Mutating a nanobody against a ribonuclease P protein

The target is the ribonuclease P protein component from Candidatus Absconditabacteria.

Target sequence: MLKKRYKLTGKDINFLFKKQNIVHGKYFSFFWFYQYPNRKYNQFAFQVPLKLSKKATTRNFIKRQLFEYIKKKQYEKKTFNGGYYKVFIVFNKKTIAFLKENVESEQKKLIKEQILDFFAFSFNNLNKFLGKR

Starting nanobody, numbered sequentially along its chain: QVQLVESGGGLVQPGGSLRLSCAASGSIDFIYDMGWYRQAPGEQRESVASMAFDGDTNYADSVKGRFTISRDNAKNTVALQMNSLKPEDTAVYYCHAEIFKNPLLYDYWGQGTQVTVSS

Here is the predicted structure of the unmutated complex.
Amino acid sequence: MLKKRYKLTGKDINFLFKKQNIVHGKYFSFFWFYQYPNRKYNQFAFQVPLKLSKKATTRNFIKRQLFEYIKKKQYEKKTFNGGYYKVFIVFNKKTIAFLKENVESEQKKLIKEQILDFFAFSFNNLNKFLGKR
Amino acid sequence: QVQLVESGGGLVQPGGSLRLSCAASGSIDFIYDMGWYRQAPGEQRESVASMAFDGDTNYADSVKGRFTISRDNAKNTVALQMNSLKPEDTAVYYCHAEIFKNPLLYDYWGQGTQVTVSS
């Protein structure tokens, strides 16, 4: 249950696409930009594609698990080398293929385990990149 | 509003080479995947090669080792270097892109360019 203030708007997402600052993790890719100097928090958004599931309930379940993980780890308050960022998270194309079987069979426990493992692994790539800035 | 414009098709002898190019223009937020399909007369359209935004590539088995896909994200272009061409590579080649416009991916197709491999 991440608060709305820690989530990106559509305008933020469009801005990130125009900036093209991208960190490629193994399973997710991260569009990023610097947070405003007066905001001492990170902001996140996820894209869960229709190609993964046409069911809105499944896509919302996946999005909720990812946001709950961010909140559990307090990543909205984490500094990266003293800085804060706007981060939009996109599934890599191969990640959709890896998840498809569990998603199609609606194995919620397996979906959660797999997606959080994939996200945690890929987020480590972002953490290392932003930590060296 | 988005257009895919292809170039580089033509007639070539067996064993020859061609380079196809495709540029995407218009209102483009983010190109998730770009690549090439082909269709020979009387056949289904088939995927030839694609490259996702993270660099992951896929090739049809029939073209592996002969065709190389490349992508320039800054210019929104994709190219297909086709070497060691065979008569069975004769087809209309279509540029294809999946373009992300939050929250959906949209498919776009070029008009097609003819590749003919013949003595």
């Amino acid at each position: 249950m991440l608060k709305k203030r820690y989530k990106l708007t559509g305008k933020d997402i469009n801005f990130l696409f125009k900036k093209q600052n991208i960190v490629h993790g193994k399973y997710f890719s991260f569009f990023w930009f610097y947070q405003y100097p007066n905001r001492k928090y990170n902001q996140f958004a996820f894209q869960v594609p229709l190609k993964l599931s046409k069911k809105a309930t499944t896509r919302n379940f996946i999005k909720r698990q990812l946001f709950e993980y961010i909140k559990k780890k307090q990543y909205e308050k984490k500094t990266f080398n003293g800085g804060y960022y706007k981060v939009f998270i996109v599934f890599n194309k191969k990640t959709i293929a890896f998840l498809k079987e569990n998603v199609e069979s609606e194995q919620k426990k397996l979906i959660k385990e797999q997606i959080l493992d994939f996200f945690a692994f890929s987020f480590n790539n972002l953490n290392k990149f932003l930590g060296k800035r | 509003q988005v257009q895919l414009v292809e170039s580089g098709g033509g007639l070539v002898q067996p064993g020859g080479s061609l380079r196809l190019s495709c540029a995407a223009s218009g209102s483009i937020d983010f190109i998730y995947d770009m690549g090439w399909y082909r269709q020979a007369p009387g056949e289904q359209r088939e995927s030839v090669a694609s490259m996702a935004f993270d660099g992951d590539t896929n090739y049809a088995d029939s073209v592996k080792g002969r065709f190389t896909i490349s992508r320039d994200n800054a210019k929104n272009t994709v190219a297909l270097q086709m070497n060691s061409l065979k008569p069975e590579d004769t087809a209309v080649y279509y540029c294809h892109a999946e373009i992300f416009k939050n929250p959906l991916l949209y498919d776009y197709w070029g008009q097609g360019t003819q590749v003919t491999v013949s003595s």

Every complex described here is a computed model, and every binding outcome is a prediction rather than a measurement.

What happens with glutamate in place of the binder's Phe100, a CDR3 residue resting against the target's Phe17, Gln47 and Phe88? The mutation is predicted to impair binding severely, and the starting design remains the parent sequence. No reliable complex emerges, probably because a charged carboxylate suits this largely aromatic patch poorly.

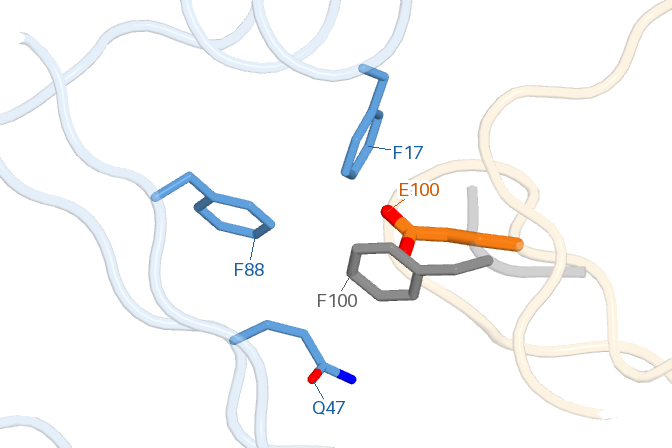
Glutamate (orange) in place of binder Phe100 (gray), with target Phe17, Gln47 and Phe88 (blue). Dashes in these pictures mark polar contacts in a single prediction; the text counts only contacts that most of the models share.

What about aspartate in place of that same Phe100, plus tyrosine in place of CDR2's Phe53, which touches target His24, Ser29 and Val90? This design is expected to reduce affinity sharply. It cannot be placed confidently on the target. Charge at position 100 is again a plausible cause, although the tyrosine's effect cannot be separated.

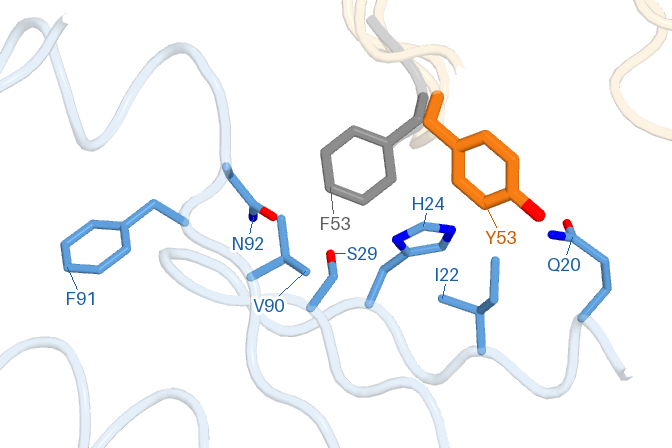
Tyrosine in place of binder Phe53, near target His24, Ser29 and Val90.

How does the binder fare with alanine in place of Asp33, a CDR1 residue salt-bridged to target Lys93? The mutation is predicted to improve binding and joins the parent sequence. Alanine still touches Lys93, and binder Asp107 gains a salt bridge to target Lys51. Since binder Glu98 already pairs with Lys93, a second acid may not repay the cost of shedding its water.

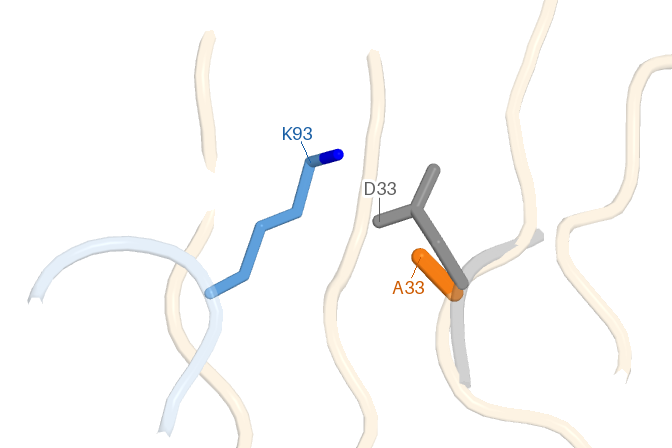
Alanine in place of binder Asp33, beside target Lys93.

What does threonine do in place of Leu104, where CDR3 meets the target's Leu50? It is expected to hurt, so leucine stays. Threonine makes no lasting contact with the target, and a smaller, more polar side chain may suit this part of the loop less well.

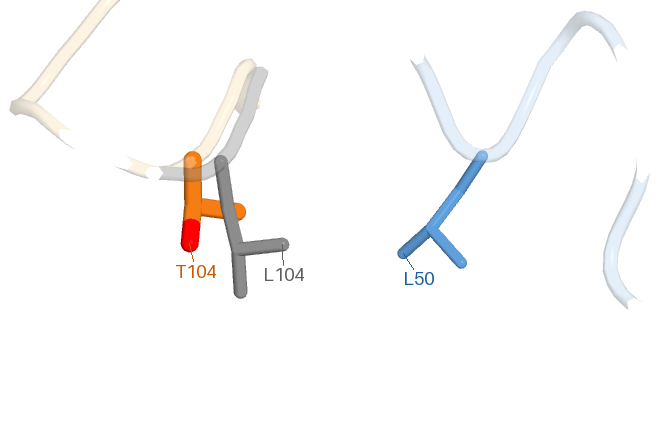
Threonine in place of binder Leu104, with target Leu50.

In CDR3, Glu98 forms salt bridges with target Lys51 and Lys93, and Pro103's backbone hydrogen-bonds to target Gln47. What follows from tryptophan in place of Glu98 and methionine in place of Pro103? The pair is predicted to be strongly deleterious. The model finds no convincing arrangement, perhaps because both lysines lose an acidic partner, though methionine could contribute.

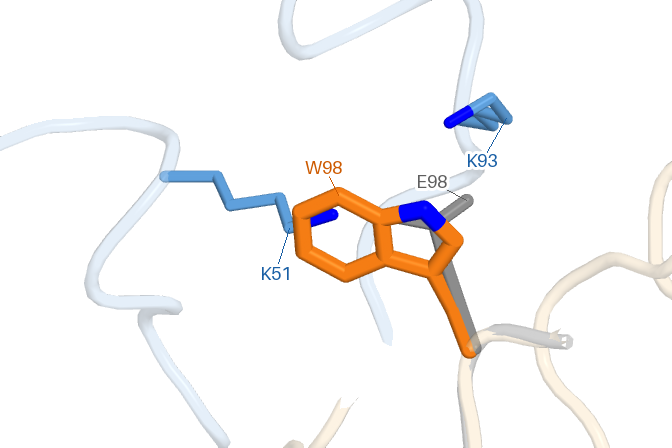
Tryptophan in place of binder Glu98, with target Lys51 and Lys93.

And arginine in place of the binder's Glu98, alone, facing those same lysines? It is predicted to weaken binding greatly. No dependable complex forms, and this time one position is responsible. Reversing the charge probably turns two attractions into repulsion.

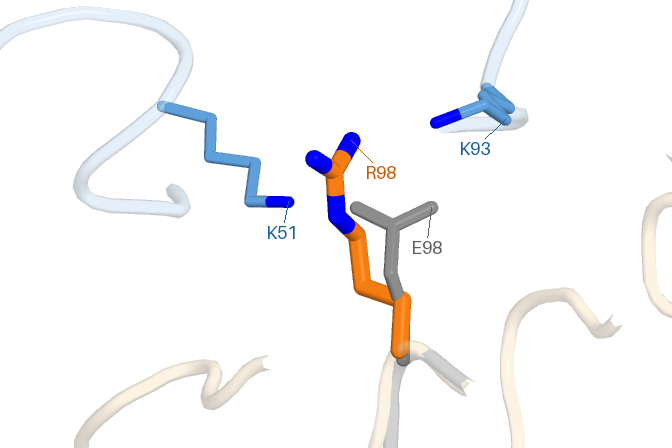
Arginine in place of binder Glu98, with target Lys51 and Lys93.

CDR1's Phe30 lies against target Phe17 and Phe31, while CDR2's Asp54 touches target His24 and hydrogen-bonds to Asn92. What about leucine in place of Phe30, glutamate in place of Asp54 and leucine in place of the lysine-paired Glu98? Together they are expected to hurt badly. The binder's placement becomes uncertain. Losing Glu98's charge is a likely cause, but three simultaneous mutations prevent a firm attribution.

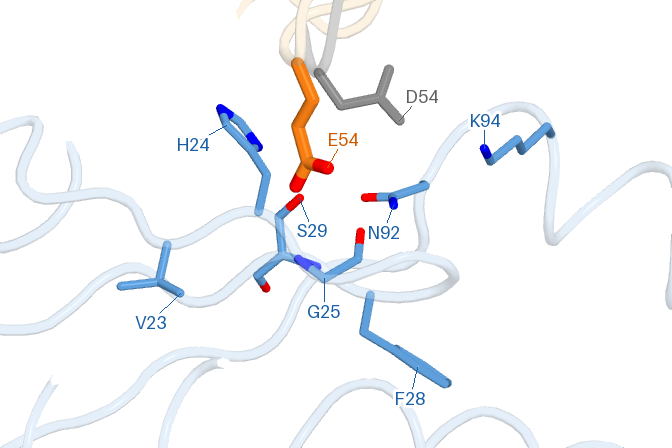
Glutamate in place of binder Asp54, near target His24, Asn92 and Lys94.

Can CDR3 take phenylalanine in place of Leu104, beside target Leu50, and glutamate in place of Asp107, the partner of target Lys51? This design is predicted to impair binding heavily. It yields no trustworthy complex. Both mutations preserve chemical character while adding size, so either might disturb the local fit.

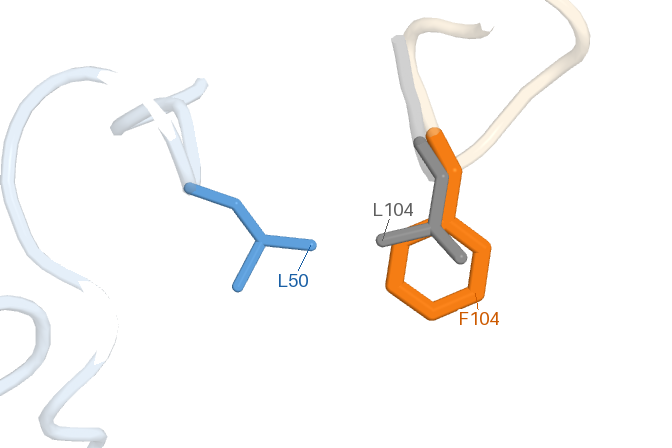
Phenylalanine in place of binder Leu104, with target Leu50.

CDR1's Tyr32 touches target Val90, Lys93 and Ile96 and hydrogen-bonds to the backbone of Phe91 and Lys93. What if the binder has serine in place of Tyr32 and, at two other aromatic contacts, isoleucine in place of Phe53 and leucine in place of Phe100? The combination is expected to reduce affinity drastically. No clear binding mode remains, suggesting that at least one ring supplies contacts its smaller replacement cannot.

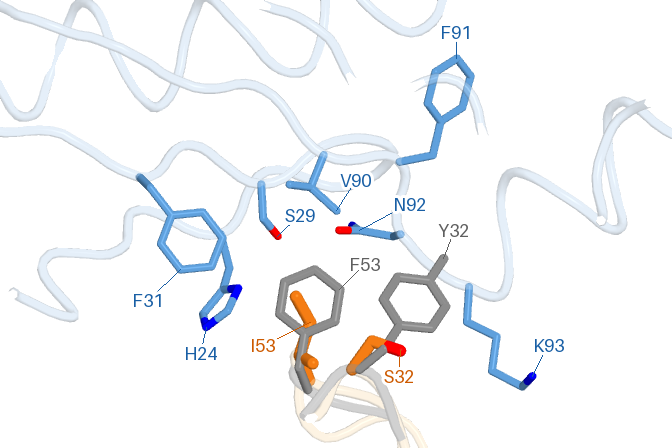
Isoleucine and serine in place of binder Phe53 and Tyr32, near target His24, Val90 and Lys93.

What comes of alanine in place of binder Pro103, whose backbone bonds to target Gln47, with phenylalanine in place of Leu104, next to target Leu50? The design is predicted to be beneficial and becomes the parent sequence. Ala103 touches target Ile13 instead, while Phe104 finds no stable partner. Binder Phe30 gains target Gln20 and Ile22, binder Phe53 gains target Phe31, and binder Tyr32 loses target Ile96. Removing proline's constraint may let the binder settle differently. Phenylalanine's acceptance here also casts suspicion on the earlier glutamate at 107.

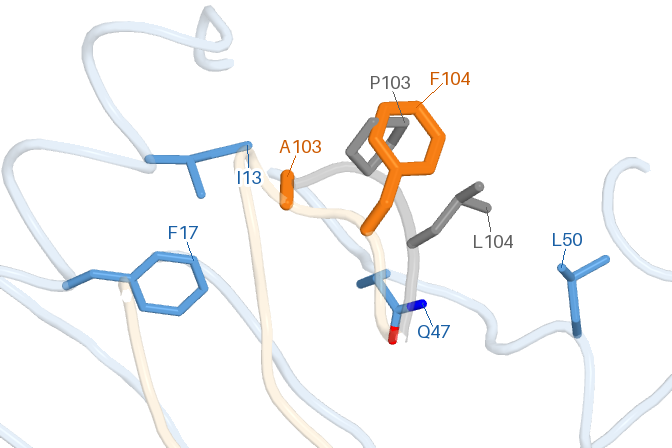
Alanine and phenylalanine in place of binder Pro103 and Leu104, with target Ile13, Gln47 and Leu50.

Does glutamate in place of Asp29 matter, when this CDR1 residue only grazes target Asn14 and Phe17? It is predicted to weaken binding dramatically. The model no longer positions the binder reliably, a result those faint contacts do not explain.

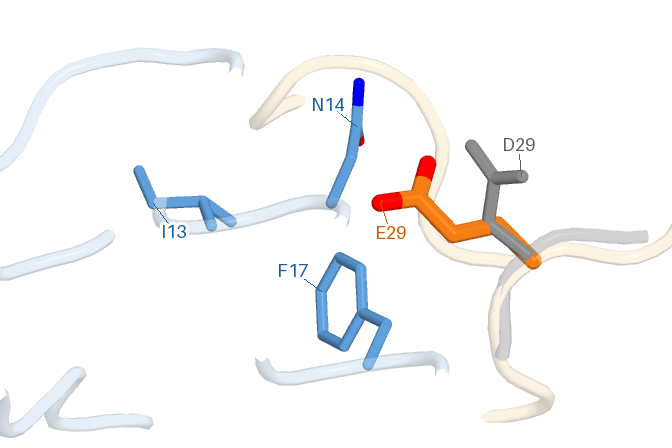
Glutamate in place of binder Asp29, near target Ile13, Asn14 and Phe17.

How about lysine in place of binder Tyr32, which still lies against target Val90 and Lys93 and bonds to the nearby backbone? The mutation is predicted to be highly deleterious. No credible complex results. Lysine probably cannot reproduce the ring's packing and hydrogen-bond geometry, and it brings positive charge toward Lys93.

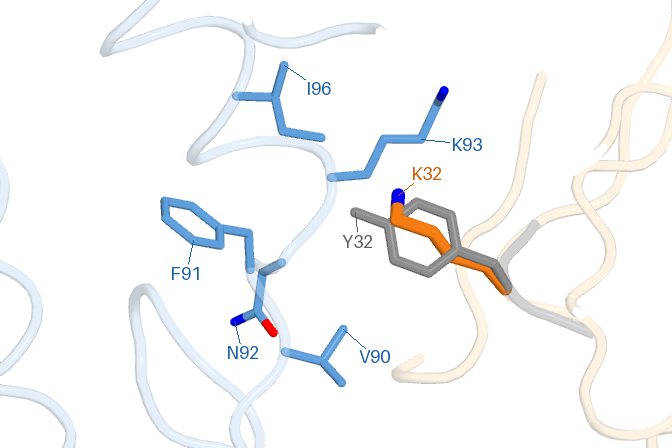
Lysine in place of binder Tyr32, with target Val90, Phe91 and Lys93.

What happens with aspartate in place of CDR2's Asn58 and leucine in place of both Phe104 and Tyr106 in CDR3, none of which consistently touches the target? The design is expected to enhance affinity, and all three mutations enter the parent sequence. Leu104 brushes target Gln47, and binder Ala103 recovers the backbone hydrogen bond to it. Asp58 and Leu106 make no regular contact, so the benefit may be indirect, with no single mutation clearly responsible.

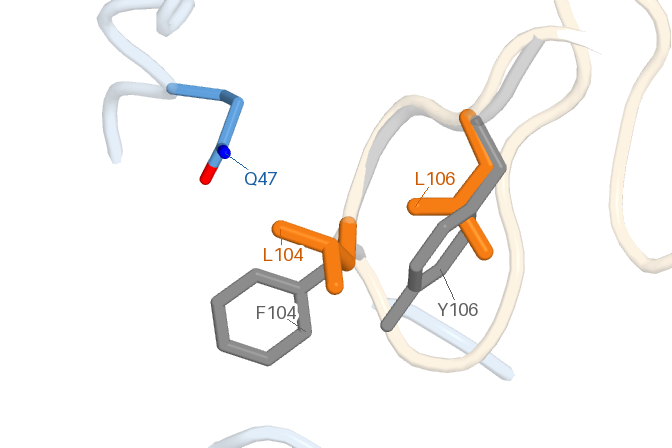
Leucines in place of binder Phe104 and Tyr106, with target Gln47.

Binder Phe30 now sits among target Phe17, Gln20, Ile22 and Phe31, and binder Ala33 touches target Lys93. What about leucine in place of Phe30 and arginine in place of Ala33? They are predicted to impair binding severely. The complex is left poorly defined. Leucine may underfill the patch, arginine may crowd and repel Lys93, or both.

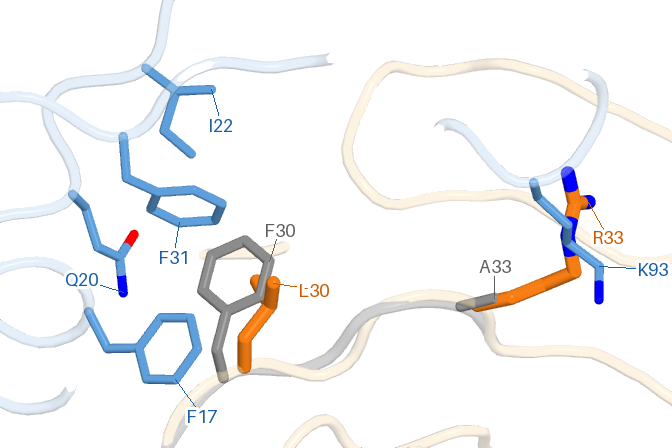
Leucine and arginine in place of binder Phe30 and Ala33, with target Phe17, Phe31 and Lys93.

What does valine do in place of both the binder's Ile31, which lacks a persistent contact, and Ala103, bonded to target Gln47? The pair is predicted to be neutral, and the parent sequence stands. Val31 stays unengaged, while Val103 exchanges the hydrogen bond for contact with target Ile13, possibly an even trade.

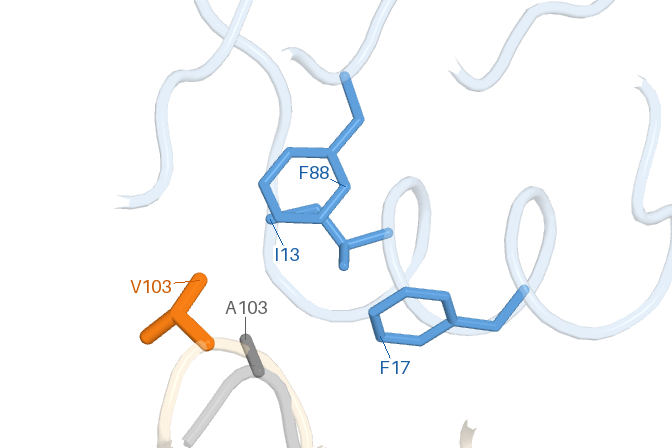
Valine in place of binder Ala103, near target Ile13, Phe17 and Phe88.

And leucine in place of both binder Asp29, now against target Phe17, and that same Ala103? This design is expected to leave affinity about unchanged and is not kept. Leu29 reaches target Asn14, Phe17 and Lys18, while Leu103 touches target Ile13 and retains the Gln47 bond. Both sites appear to have room, but the extra contact brings no evident gain.

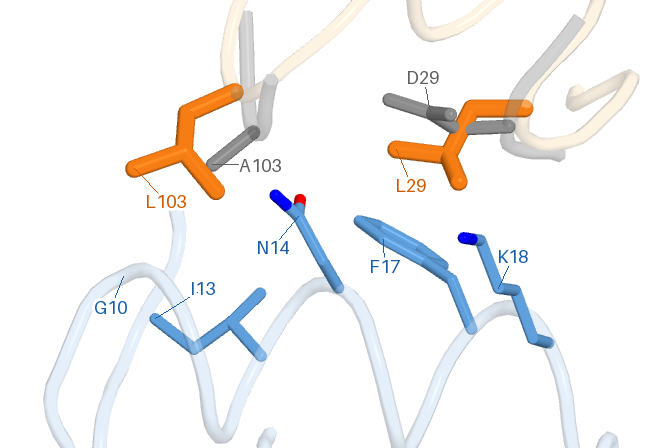
Leucines in place of binder Asp29 and Ala103, with target Ile13, Asn14, Phe17 and Lys18.

What if leucine in place of binder Asp29 comes with serine in place of Ala103 and methionine in place of Phe100, which touches target Phe17, Gln47 and Val90? The design is predicted to weaken binding greatly. Leu29 makes the same contacts as before, but Met100 misses Val90 and Ser103 loses its hold on Gln47. Binder Phe30 also loses target Gln20 and Ile22, and binder Phe53 loses target Phe31. Since Leu29 is tolerated in the previous design, methionine or serine is the likelier cause.

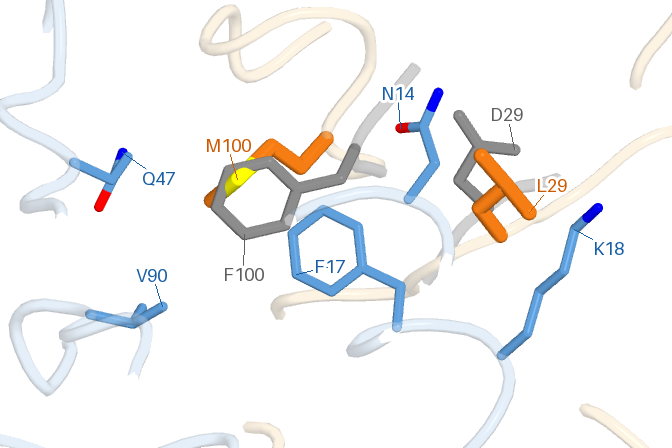
Methionine and leucine in place of binder Phe100 and Asp29, with target Phe17, Gln47 and Val90.

The best design overall carries alanine in place of Asp33 and Pro103, aspartate in place of Asn58 and leucine in place of Tyr106, with position 104 back at its original leucine. This combination is predicted to strengthen binding greatly over the start.

Final sequence: QVQLVESGGGLVQPGGSLRLSCAASGSIDFIYAMGWYRQAPGEQRESVASMAFDGDTDYADSVKGRFTISRDNAKNTVALQMNSLKPEDTAVYYCHAEIFKNALLLDYWGQGTQVTVSS

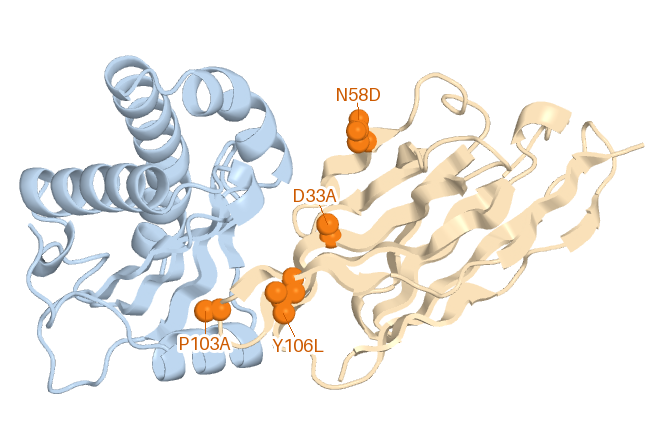
The final complex, with the target pale blue, the binder pale orange and the mutated side chains as orange spheres.

Against this target, the predictions favor aromatic packing supported by well-placed acids. The binder's Phe30 and Phe100 share target Phe17, its Phe53 covers target His24, Ser29, Phe31 and Val90, and its Tyr32 bonds to the target backbone. Single mutations support keeping Tyr32 and Phe100, while the case for Phe30 and Phe53 rests on contacts and combined mutations. Among the binder's acids, Glu98 pairs with target Lys51 and Lys93, Asp107 with target Lys51, and Asp56 with target Lys94.

The predictions also favor a small, neutral residue at binder position 33, and accept alanine, valine or leucine at 103 and leucine or phenylalanine at 104. They argue against acids at 100, glutamate at 29, and positive charge facing the target's lysines, at 32, 98 and possibly 33.